How does an antibody grip a surface crowded with lysine and arginine? These long, positively charged side chains are comfortable in water, and a binder that buries them has to replace the water they lose. That is the problem at this site on a 4Fe-4S ferredoxin-type domain-containing protein from Desulfosarcina, where basic residues mingle with acidic and greasy ones.

The target sequence: MRIKVDQSKCTGCLICEITCSLVHTGQVQREASAIRVKFGHLDHARHQPVVCRQCKRMLCLKSEDKKSDEMLRQSFFWKNDNHRKADCAFDALFASGDNLIHCNLCGGDPECIKSCPTGALRLSA

The starting antibody Fv: VH: EVKLLESGGGLVQPGGSLKLSCAASGFTISNAAMNWVRQAPGKGLEWIGEINPRKDTTNYTPSLKDKFIISRDNAKNTLYLQMIKVRSEDTALYYCVRDDEEYNYIVSWGQGTLVTVSA VL: QAVVTQESALTTSPGETVTLTCRSSTGAITTSNWVNWVQEKPDHLFTGLIGGTSNRLPGVPARFSGSLIGDKAALTITGAQTEDEAIYFCALATPSIEVFGGGTKLTVL

Predicted structure:
């Protein structure tokens, strides 16, 4: 199960970022959103929502961090003690202070999907 | 149509080595996570390990890590399982198993190749 | 490491609904887990049924469904048929490895 993106429907409205940060922190802050819209280049103005692909194997973590990691899949905040960039091949883990911001699907009912006005975001089968 | 054809099984003496092959057709092997699974006589399934298309990362069941090496040859569209210093408990049918590319669901199984370890 | 537990054997009759379960020793199976269900028929014929806990794979009859029931994953056969007599394995994906259950032998009489 993951959030699928139809880029052709994304208008760049940022409602998904607002909703994600508000639901998880009580504040509207881009730095606390697990979904972030990358705006297109001016001559290719296509917006791209970036969100965790919920990989079966968590290759974004070091091997020593993978122990008993079921709790990490459910956690929105992951500790980032060294403030290093996340090692996600899809650039979907975001540093914010002492944390990495990780999409936990809101426990299986993603709020960003419900708030997207164009249907650019869907929950995959 | 996806097809997986295992080969290279047979009789091997304890302490010996054996390299199993899985010829894939109907898809590009480098685009999918590929698995080896075995079934000892009268037993259930045991996952041996995988090779993931992302950086060709391999993962193994911890107790089996030093017994097997998974690799692939993208030009031949073939998956390999190198068996090291085999023992009698390694007697099993060995299956090549494909995950689908999008969701990593376990979707396709080969017919298996039999490895018999006998003195 | 997780130990995955299934019923060793179940018996049902044609037309009945039967539910097979899959339990992890490390905790509840949730929507953040990946559970696959696989059918073994003679002679060692393996067919994928369910991926991602609840998603029926292409070509799988509609009588097969996957779900979560409490802290377990479940495979439900609604209206069992004689050809459903088989061994059924669940596979639990962890972040590092795959773990198969011991398998459930389903008898349809």
């Amino acid at each position: 199960m993951r959030i699928k993106v139809d880029q052709s429907k994304c208008t760049g409205c940022l409602i998904c970022e607002i909703t994600c940060s508000l639901v998880h922190t009580g504040q509207v802050q881009r730095e606390a959103s697990a979904i972030r819209v990358k705006f297109g280049h001016l001559d290719h103005a296509r917006h791209q929502p970036v969100v965790c692909r919920q990989c079966k194997r968590m290759l974004c973590l070091k091997s020593e961090d993978k122990k008993s990691d079921e709790m990490l899949r459910q956690s929105f905040f992951w500790k980032n003690d060294n403030h290093r960039k996340a090692d996600c091949a899809f650039d979907a883990l975001f540093a914010s202070g002492d944390n990495l911001i990780h999409c936990n699907l809101c426990g299986g009912d993603p709020e960003c999907i419900k708030s997207c006005p164009t249907g650019a975001l869907r929950l995959s089968a | 149509e996806v097809k997986l054809l295992e080969s290279g099984g047979g009789l091997v003496q304890p302490g010996g080595s054996l390299k199993l092959s899985c010829a894939a057709s109907g898809f590009t092997i480098s685009n999918a996570a590929m698995n080896w699974v075995r079934q000892a006589p009268g037993k259930g399934l045991e996952w041996i390990g995988e090779i993931n298309p992302r950086k060709d990362t391999t993962n193994y069941t911890p107790s089996l890590k030093d017994k097997f090496i998974i690799s692939r040859d993208n030009a031949k569209n073939t998956l390999y399982l190198q068996m090291i210093k085999v023992r009698s408990e390694d007697t099993a049918l060995y299956y090549c198993v494909r995950d689908d590319e999008e969701y990593n669901y376990i979707v396709s199984w080969g017919q298996g190749t039999l490895v018999t370890v006998s003195a | 490491q997780a130990v995955v537990t299934q019923e060793s054997a179940l018996t049902t009759s044609p037309g009945e609904t039967v539910t097979l379960t899959c339990r992890s020793s490390t905790g509840a199976i949730t929507t953040s887990n990946w559970v696959n269900w696989v059918q073994e028929k003679p002679d060692h014929l393996f067919t994928g049924l369910i991926g991602g806990t609840s998603n029926r794979l292409p070509g799988v009859p509609a009588r097969f469904s996957g779900s979560l029931i409490g802290d377990k994953a479940a495979l439900t056969i609604t209206g069992a048929q004689t050809e459903d007599e088989a061994i059924y394995f669940c596979a639990l994906a962890t972040p590092s490895i795959e773990v198969f259950g011991g398998g459930t032998k389903l008898t349809v009489l």

Residues are numbered sequentially along each chain, not by an antibody scheme. Every structure and outcome here is a computational prediction, with nothing measured.

In the starting model, target Lys56 and Arg57 lie at the centre, surrounded by heavy Glu50, heavy Asp99 and light Glu98. Each variant is built on the working design, meaning the best so far, and compared with it.

We begin with light p.Thr31Met + p.Trp34Phe in CDR-L1. Thr31 grazes target Met1, while Trp34 rests against target Gln54, Cys55, Lys56 and Arg73. Is this variant predicted to be a stronger or weaker binder than the start?

Result: Stronger, in the prediction, and both substitutions are kept. Met31 settles against target Met1, Phe34 keeps the tryptophan's partners except Arg73, and light Asn55 gains a hydrogen bond to the backbone of target Ala125. Methionine's longer nonpolar reach may help, though the two effects cannot be separated.

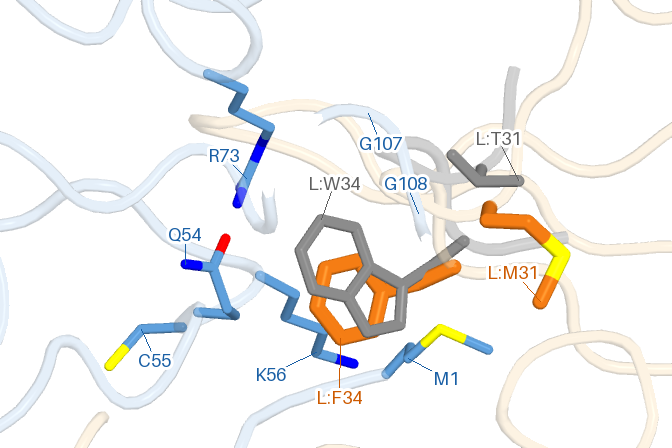
Light p.Thr31Met + p.Trp34Phe, with old side chains gray, new ones orange, and target Met1, Gln54, Cys55, Lys56 and Arg73 blue. Throughout, dashed lines are the polar contacts of just the one model drawn; only those that persist from model to model count as bonds in the text.

Next comes light p.Phe34Leu + p.Ser96Ala. Phe34 covers target Gln54, Cys55 and Lys56. Ser96, in CDR-L3, touches target Lys66 and hydrogen-bonds through its backbone to target Arg57. How does binding compare with the working design?

Result: It is predicted to bind worse, so the pair is dropped. Leu34 reaches only Lys56, Ala96 hardly meets either partner, and light Asn55 lets go of target Ala125. Leucine probably covers this patch less well than a flat ring, but the alanine may share the blame.

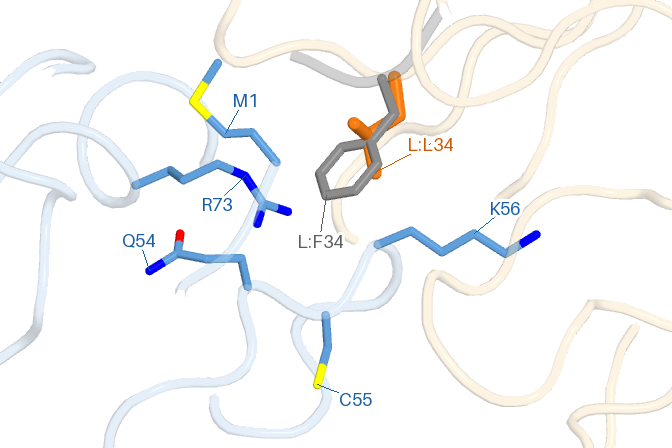
Light p.Phe34Leu beside target Gln54, Cys55, Lys56 and Arg73.

Light p.Ser32Tyr changes a CDR-L1 serine that only brushes target Arg73 and Gln74. Does binding drop?

Result: No, predicted binding climbs, and Tyr32 joins the working design. It lies against both helix residues and hydrogen-bonds to the backbone of target Asn104. Elsewhere, heavy Tyr103 bonds to target Ser124 and light Met31 reaches target Leu105. Tyrosine seems to suit this gap by offering a broad ring with a polar tip.

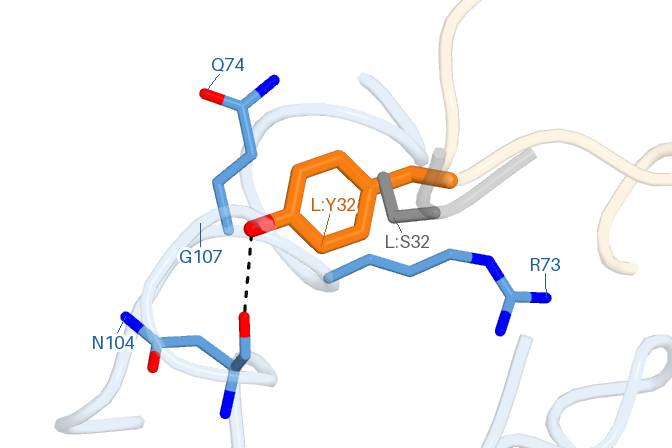
Light p.Ser32Tyr with target Arg73, Gln74, Asn104 and Gly107.

Light p.Ile97Gln alters a CDR-L3 residue whose backbone hydrogen-bonds to target Arg57. Is the variant a stronger or weaker binder?

Result: Neither, it is computed to be about on par, and Ile97 stays. The bond survives, presumably because it does not depend on the side chain. Heavy-chain links to target Lys4 and Ser124 disappear without evident cost.

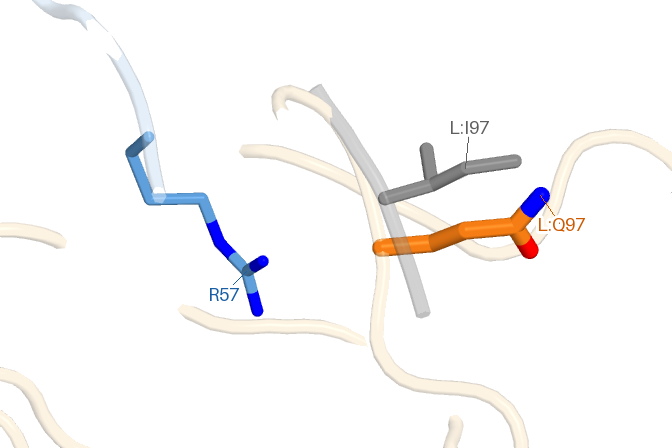
Light p.Ile97Gln next to target Arg57.

In CDR-H2, heavy p.Asn59Gln lengthens a side chain that skims target Arg57 and Leu59. How does the binder compare afterwards?

Result: It is expected to bind comparably, and the substitution is not kept. Glutamine makes the same faint contacts, so the extra length apparently offers little. Heavy CDR-H3 loses bonds to target Lys4, Ser124 and Ala125.

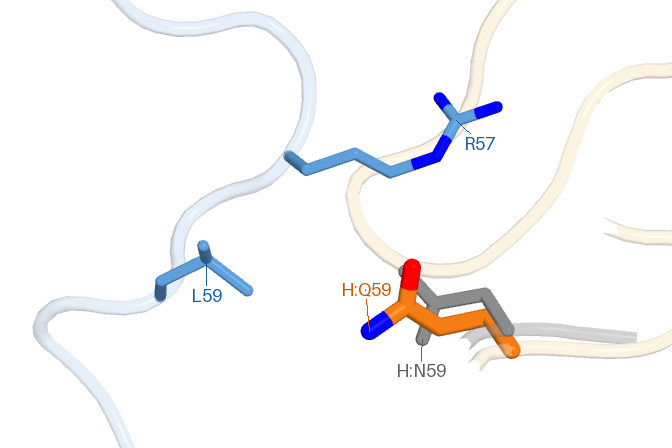
Heavy p.Asn59Gln near target Arg57 and Leu59.

Now consider light p.Tyr32Thr + p.Pro95Phe. Tyr32 engages target Arg73, Gln74 and Asn104. Pro95, in CDR-L3, sits against target Met58 and Asp69 and shares a main-chain hydrogen bond with Met58. Does binding drop?

Result: Yes, predicted binding drops steeply, and the variant is discarded. Thr32 retains only Arg73, and Phe95 merely grazes Asp69. The antibody shifts, bringing heavy Arg54 near the like charge of target Arg53. Losing the tyrosine's coverage, the proline's hold on loop shape, or both could be responsible.

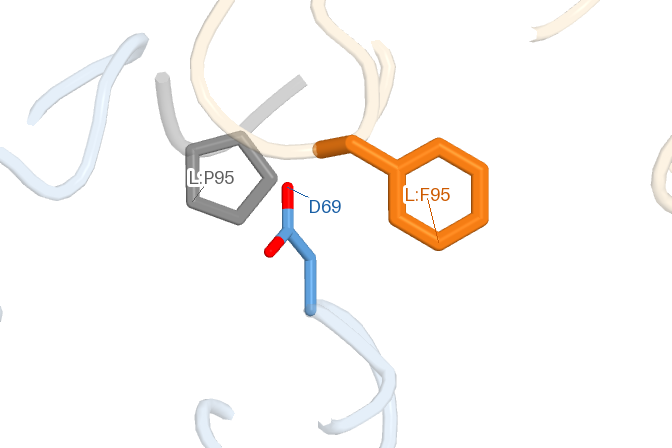
Light p.Pro95Phe near target Asp69, with the old binder laid onto the new pose.

Light p.Thr94Asp replaces another CDR-L3 residue whose backbone bonds to target Arg57. Stronger or weaker?

Result: Much weaker, by prediction, so Thr94 stays. Asp94 finds no stable partner, the pose moves, and heavy-chain bonds to target Lys4, Ser124 and Ala125 are lost. Target Asp69 is nearby, so repulsion between carboxylates is a plausible cause, as is a disturbed loop around Arg57.

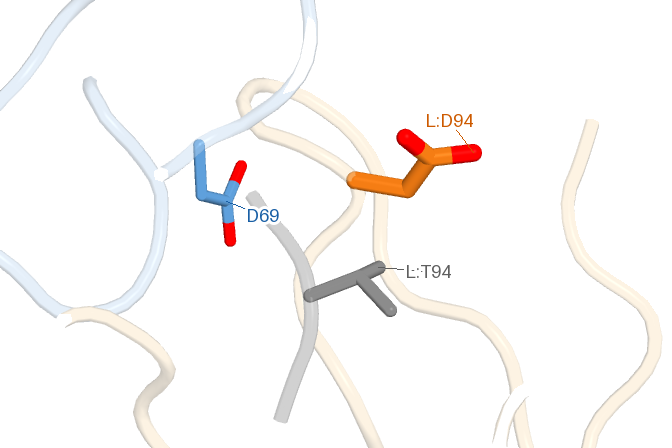
Light p.Thr94Asp with target Asp69.

Heavy p.Ile106Asn + light p.Tyr32Glu spans both chains. Ile106, in CDR-H3, has only glancing contact with target Lys56, while Tyr32 leans on target Arg73 and Gln74 and bonds to target Asn104. How does this variant compare?

Result: It is modelled to bind far worse and is set aside. Glu32 actually makes extensive contacts along target Glu70 to Gln74, including hydrogen bonds, and Asn106 remains marginal. However, heavy Asn104 loses its backbone bond to target Lys56, and the bonds to target Ser124 and Ala125 go too. An unsettled CDR-H3 or the cost of stripping water from glutamate may outweigh the new contacts.

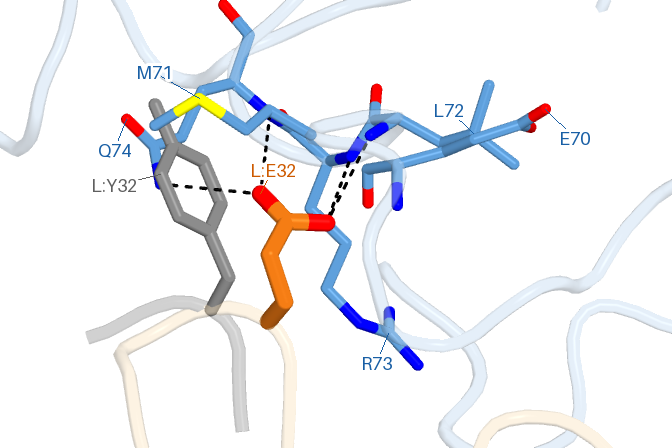
Light p.Tyr32Glu along target Glu70 to Gln74, with the old binder laid onto the new pose.

Light p.Asn33His changes a CDR-L1 residue that now scarcely reaches target Glu70. Does binding drop?

Result: No, it holds steady in the model, and Asn33 is retained. Histidine rests against Glu70, while the heavy chain loses its bonds to target Ser124 and Ala125. The added contact may simply be too modest to matter.

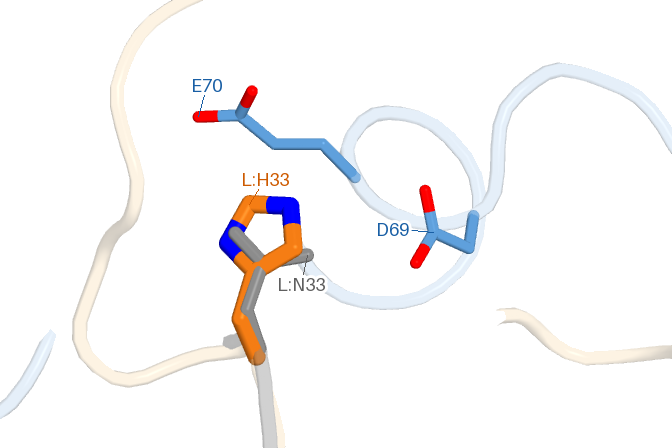
Light p.Asn33His beside target Asp69 and Glu70.

Light p.Ser96Gln returns to the CDR-L3 serine whose backbone bonds to target Arg57. Is this a stronger or weaker binder?

Result: Neither, its predicted binding is about level, and Ser96 stays. Glutamine trades that bond for contact with target Lys66, and heavy-chain links to target Lys4 and Ser124 lapse. Serine therefore seems not to be essential here.

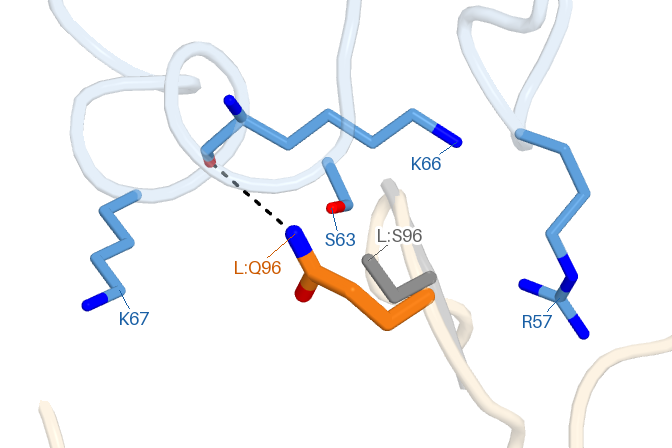
Light p.Ser96Gln among target Arg57, Ser63, Lys66 and Lys67.

Heavy p.Asp99Glu + p.Tyr103Asp falls within CDR-H3. Asp99 forms a salt bridge with target Lys56, while Tyr103 touches target Arg2 and Ala125 and hydrogen-bonds to target Ser124. How does binding compare?

Result: The variant is predicted to bind better, and both substitutions carry forward. Glu99 keeps the Lys56 bridge, and Asp103 forms salt bridges with target Arg2 and Lys4, although heavy Tyr105 loses its bond to target Ala125. Matching that basic patch with an acid is a likely explanation, but the longer side chain at heavy 99 could also contribute.

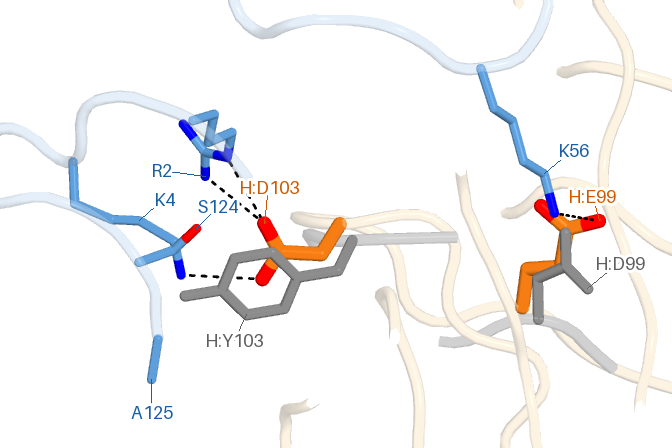
Heavy p.Asp99Glu + p.Tyr103Asp with target Arg2, Lys4, Lys56, Ser124 and Ala125.

Heavy p.Glu50Tyr + p.Arg54Lys changes CDR-H2. Glu50 pairs with the charge of target Arg57. Arg54 lies across target Leu59, Asp87 and Ala89, holding Asp87 by a salt bridge and a hydrogen bond. Does binding drop?

Result: No, computed binding holds steady, and the working design is unchanged. Tyr50 touches Arg57 without a salt bridge, and Lys54 has no lasting contact. Heavy Glu99 picks up a bridge to target Arg57, which may compensate, though the contacts do not fully explain why the losses cost so little.

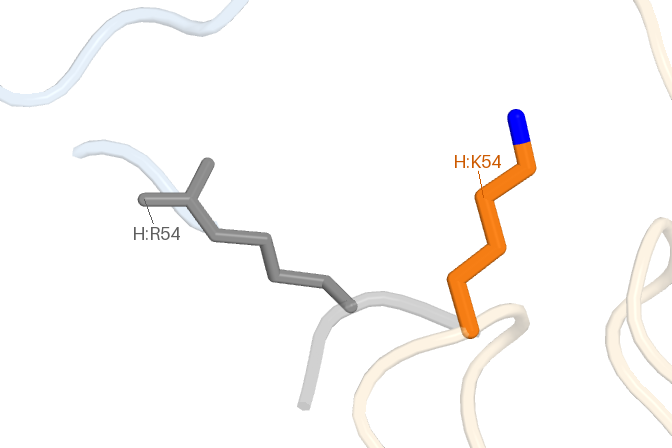
Heavy p.Arg54Lys, with the old binder laid onto the new pose and no target residue close enough to draw.

Light p.Pro95Trp replaces the CDR-L3 proline, which now contacts target Met58, Lys66 and Asp69. Stronger or weaker?

Result: Neither, the prediction puts it about on par, and Pro95 remains. Tryptophan keeps Lys66 and Asp69 and exchanges Met58 for target Ser63. A large aromatic can apparently fit, which suggests that bulk at light 95 does not by itself explain the fall with light p.Tyr32Thr + p.Pro95Phe.

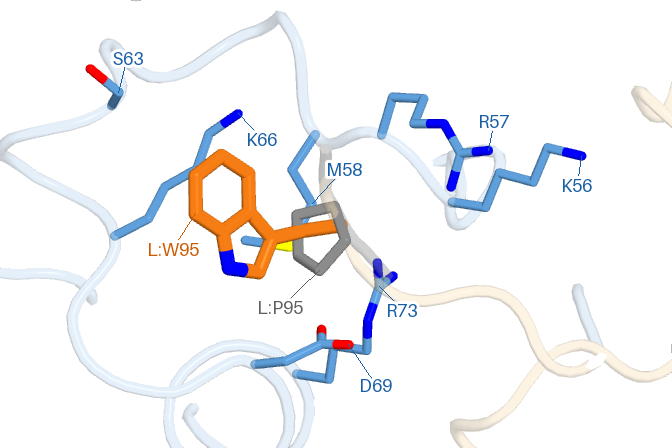
Light p.Pro95Trp with target Met58, Ser63, Lys66 and Asp69.

Heavy p.Glu99Pro + light p.Ala93Arg alters neighbours of target Lys56. Glu99 bridges to its charge from CDR-H3, and Ala93 nestles against it from CDR-L3. How does the binder compare?

Result: It is predicted to bind far worse, and neither substitution is kept. The antibody cannot be placed reliably on the target, so there are no new contacts to read. Removing an acid and adding a bulky positive charge beside a lysine is probably unfavorable, and proline may also distort the heavy loop.

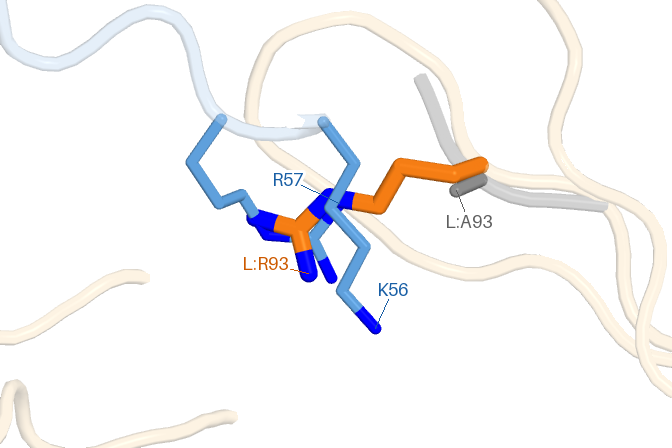
Light p.Ala93Arg near target Lys56 and Arg57, with the variant laid onto the earlier design's pose.

The best design overall combines light p.Thr31Met + p.Ser32Tyr + p.Trp34Phe with heavy p.Asp99Glu + p.Tyr103Asp. It is predicted to bind far better than the start, with a confidently modelled interface.

Its sequence: VH: EVKLLESGGGLVQPGGSLKLSCAASGFTISNAAMNWVRQAPGKGLEWIGEINPRKDTTNYTPSLKDKFIISRDNAKNTLYLQMIKVRSEDTALYYCVREDEEDNYIVSWGQGTLVTVSA VL: QAVVTQESALTTSPGETVTLTCRSSTGAITMYNFVNWVQEKPDHLFTGLIGGTSNRLPGVPARFSGSLIGDKAALTITGAQTEDEAIYFCALATPSIEVFGGGTKLTVL

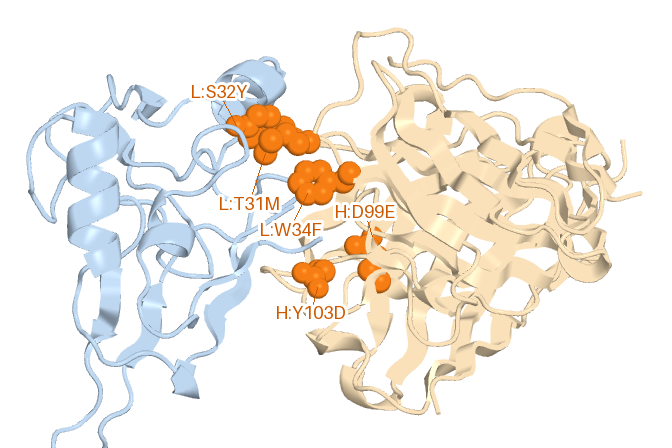
The whole final complex, with the target pale blue, the binder pale orange and side chains that differ from the start as orange spheres.

What does this target want? The predictions favor acids placed directly against its basic residues: heavy Glu99 and light Glu98 at target Lys56, light Glu98 and heavy Glu50 at target Arg57, and heavy Glu102 and Asp103 at the patch formed by target Arg2 and Lys4. Backbone bonds from heavy Asn104 and light Thr94 and Ile97 complete the central grip. In CDR-L1, they favor broad coverage, with a long nonpolar side chain at light 31, tyrosine at light 32 and probably an aromatic ring at light 34. Of the retained substitutions, only the tyrosine is shown to help on its own.

Heavy 50, 54 and 59 and light 33, 95, 96 and 97 each tolerate a replacement without predicted gain. The models argue against aspartate at light 94, near target Asp69, and against combinations that remove the rings at light 32 or 34 or that trade an acid for a positive charge around target Lys56. Even on this basic surface, they favor negative charge where a positive partner is within reach.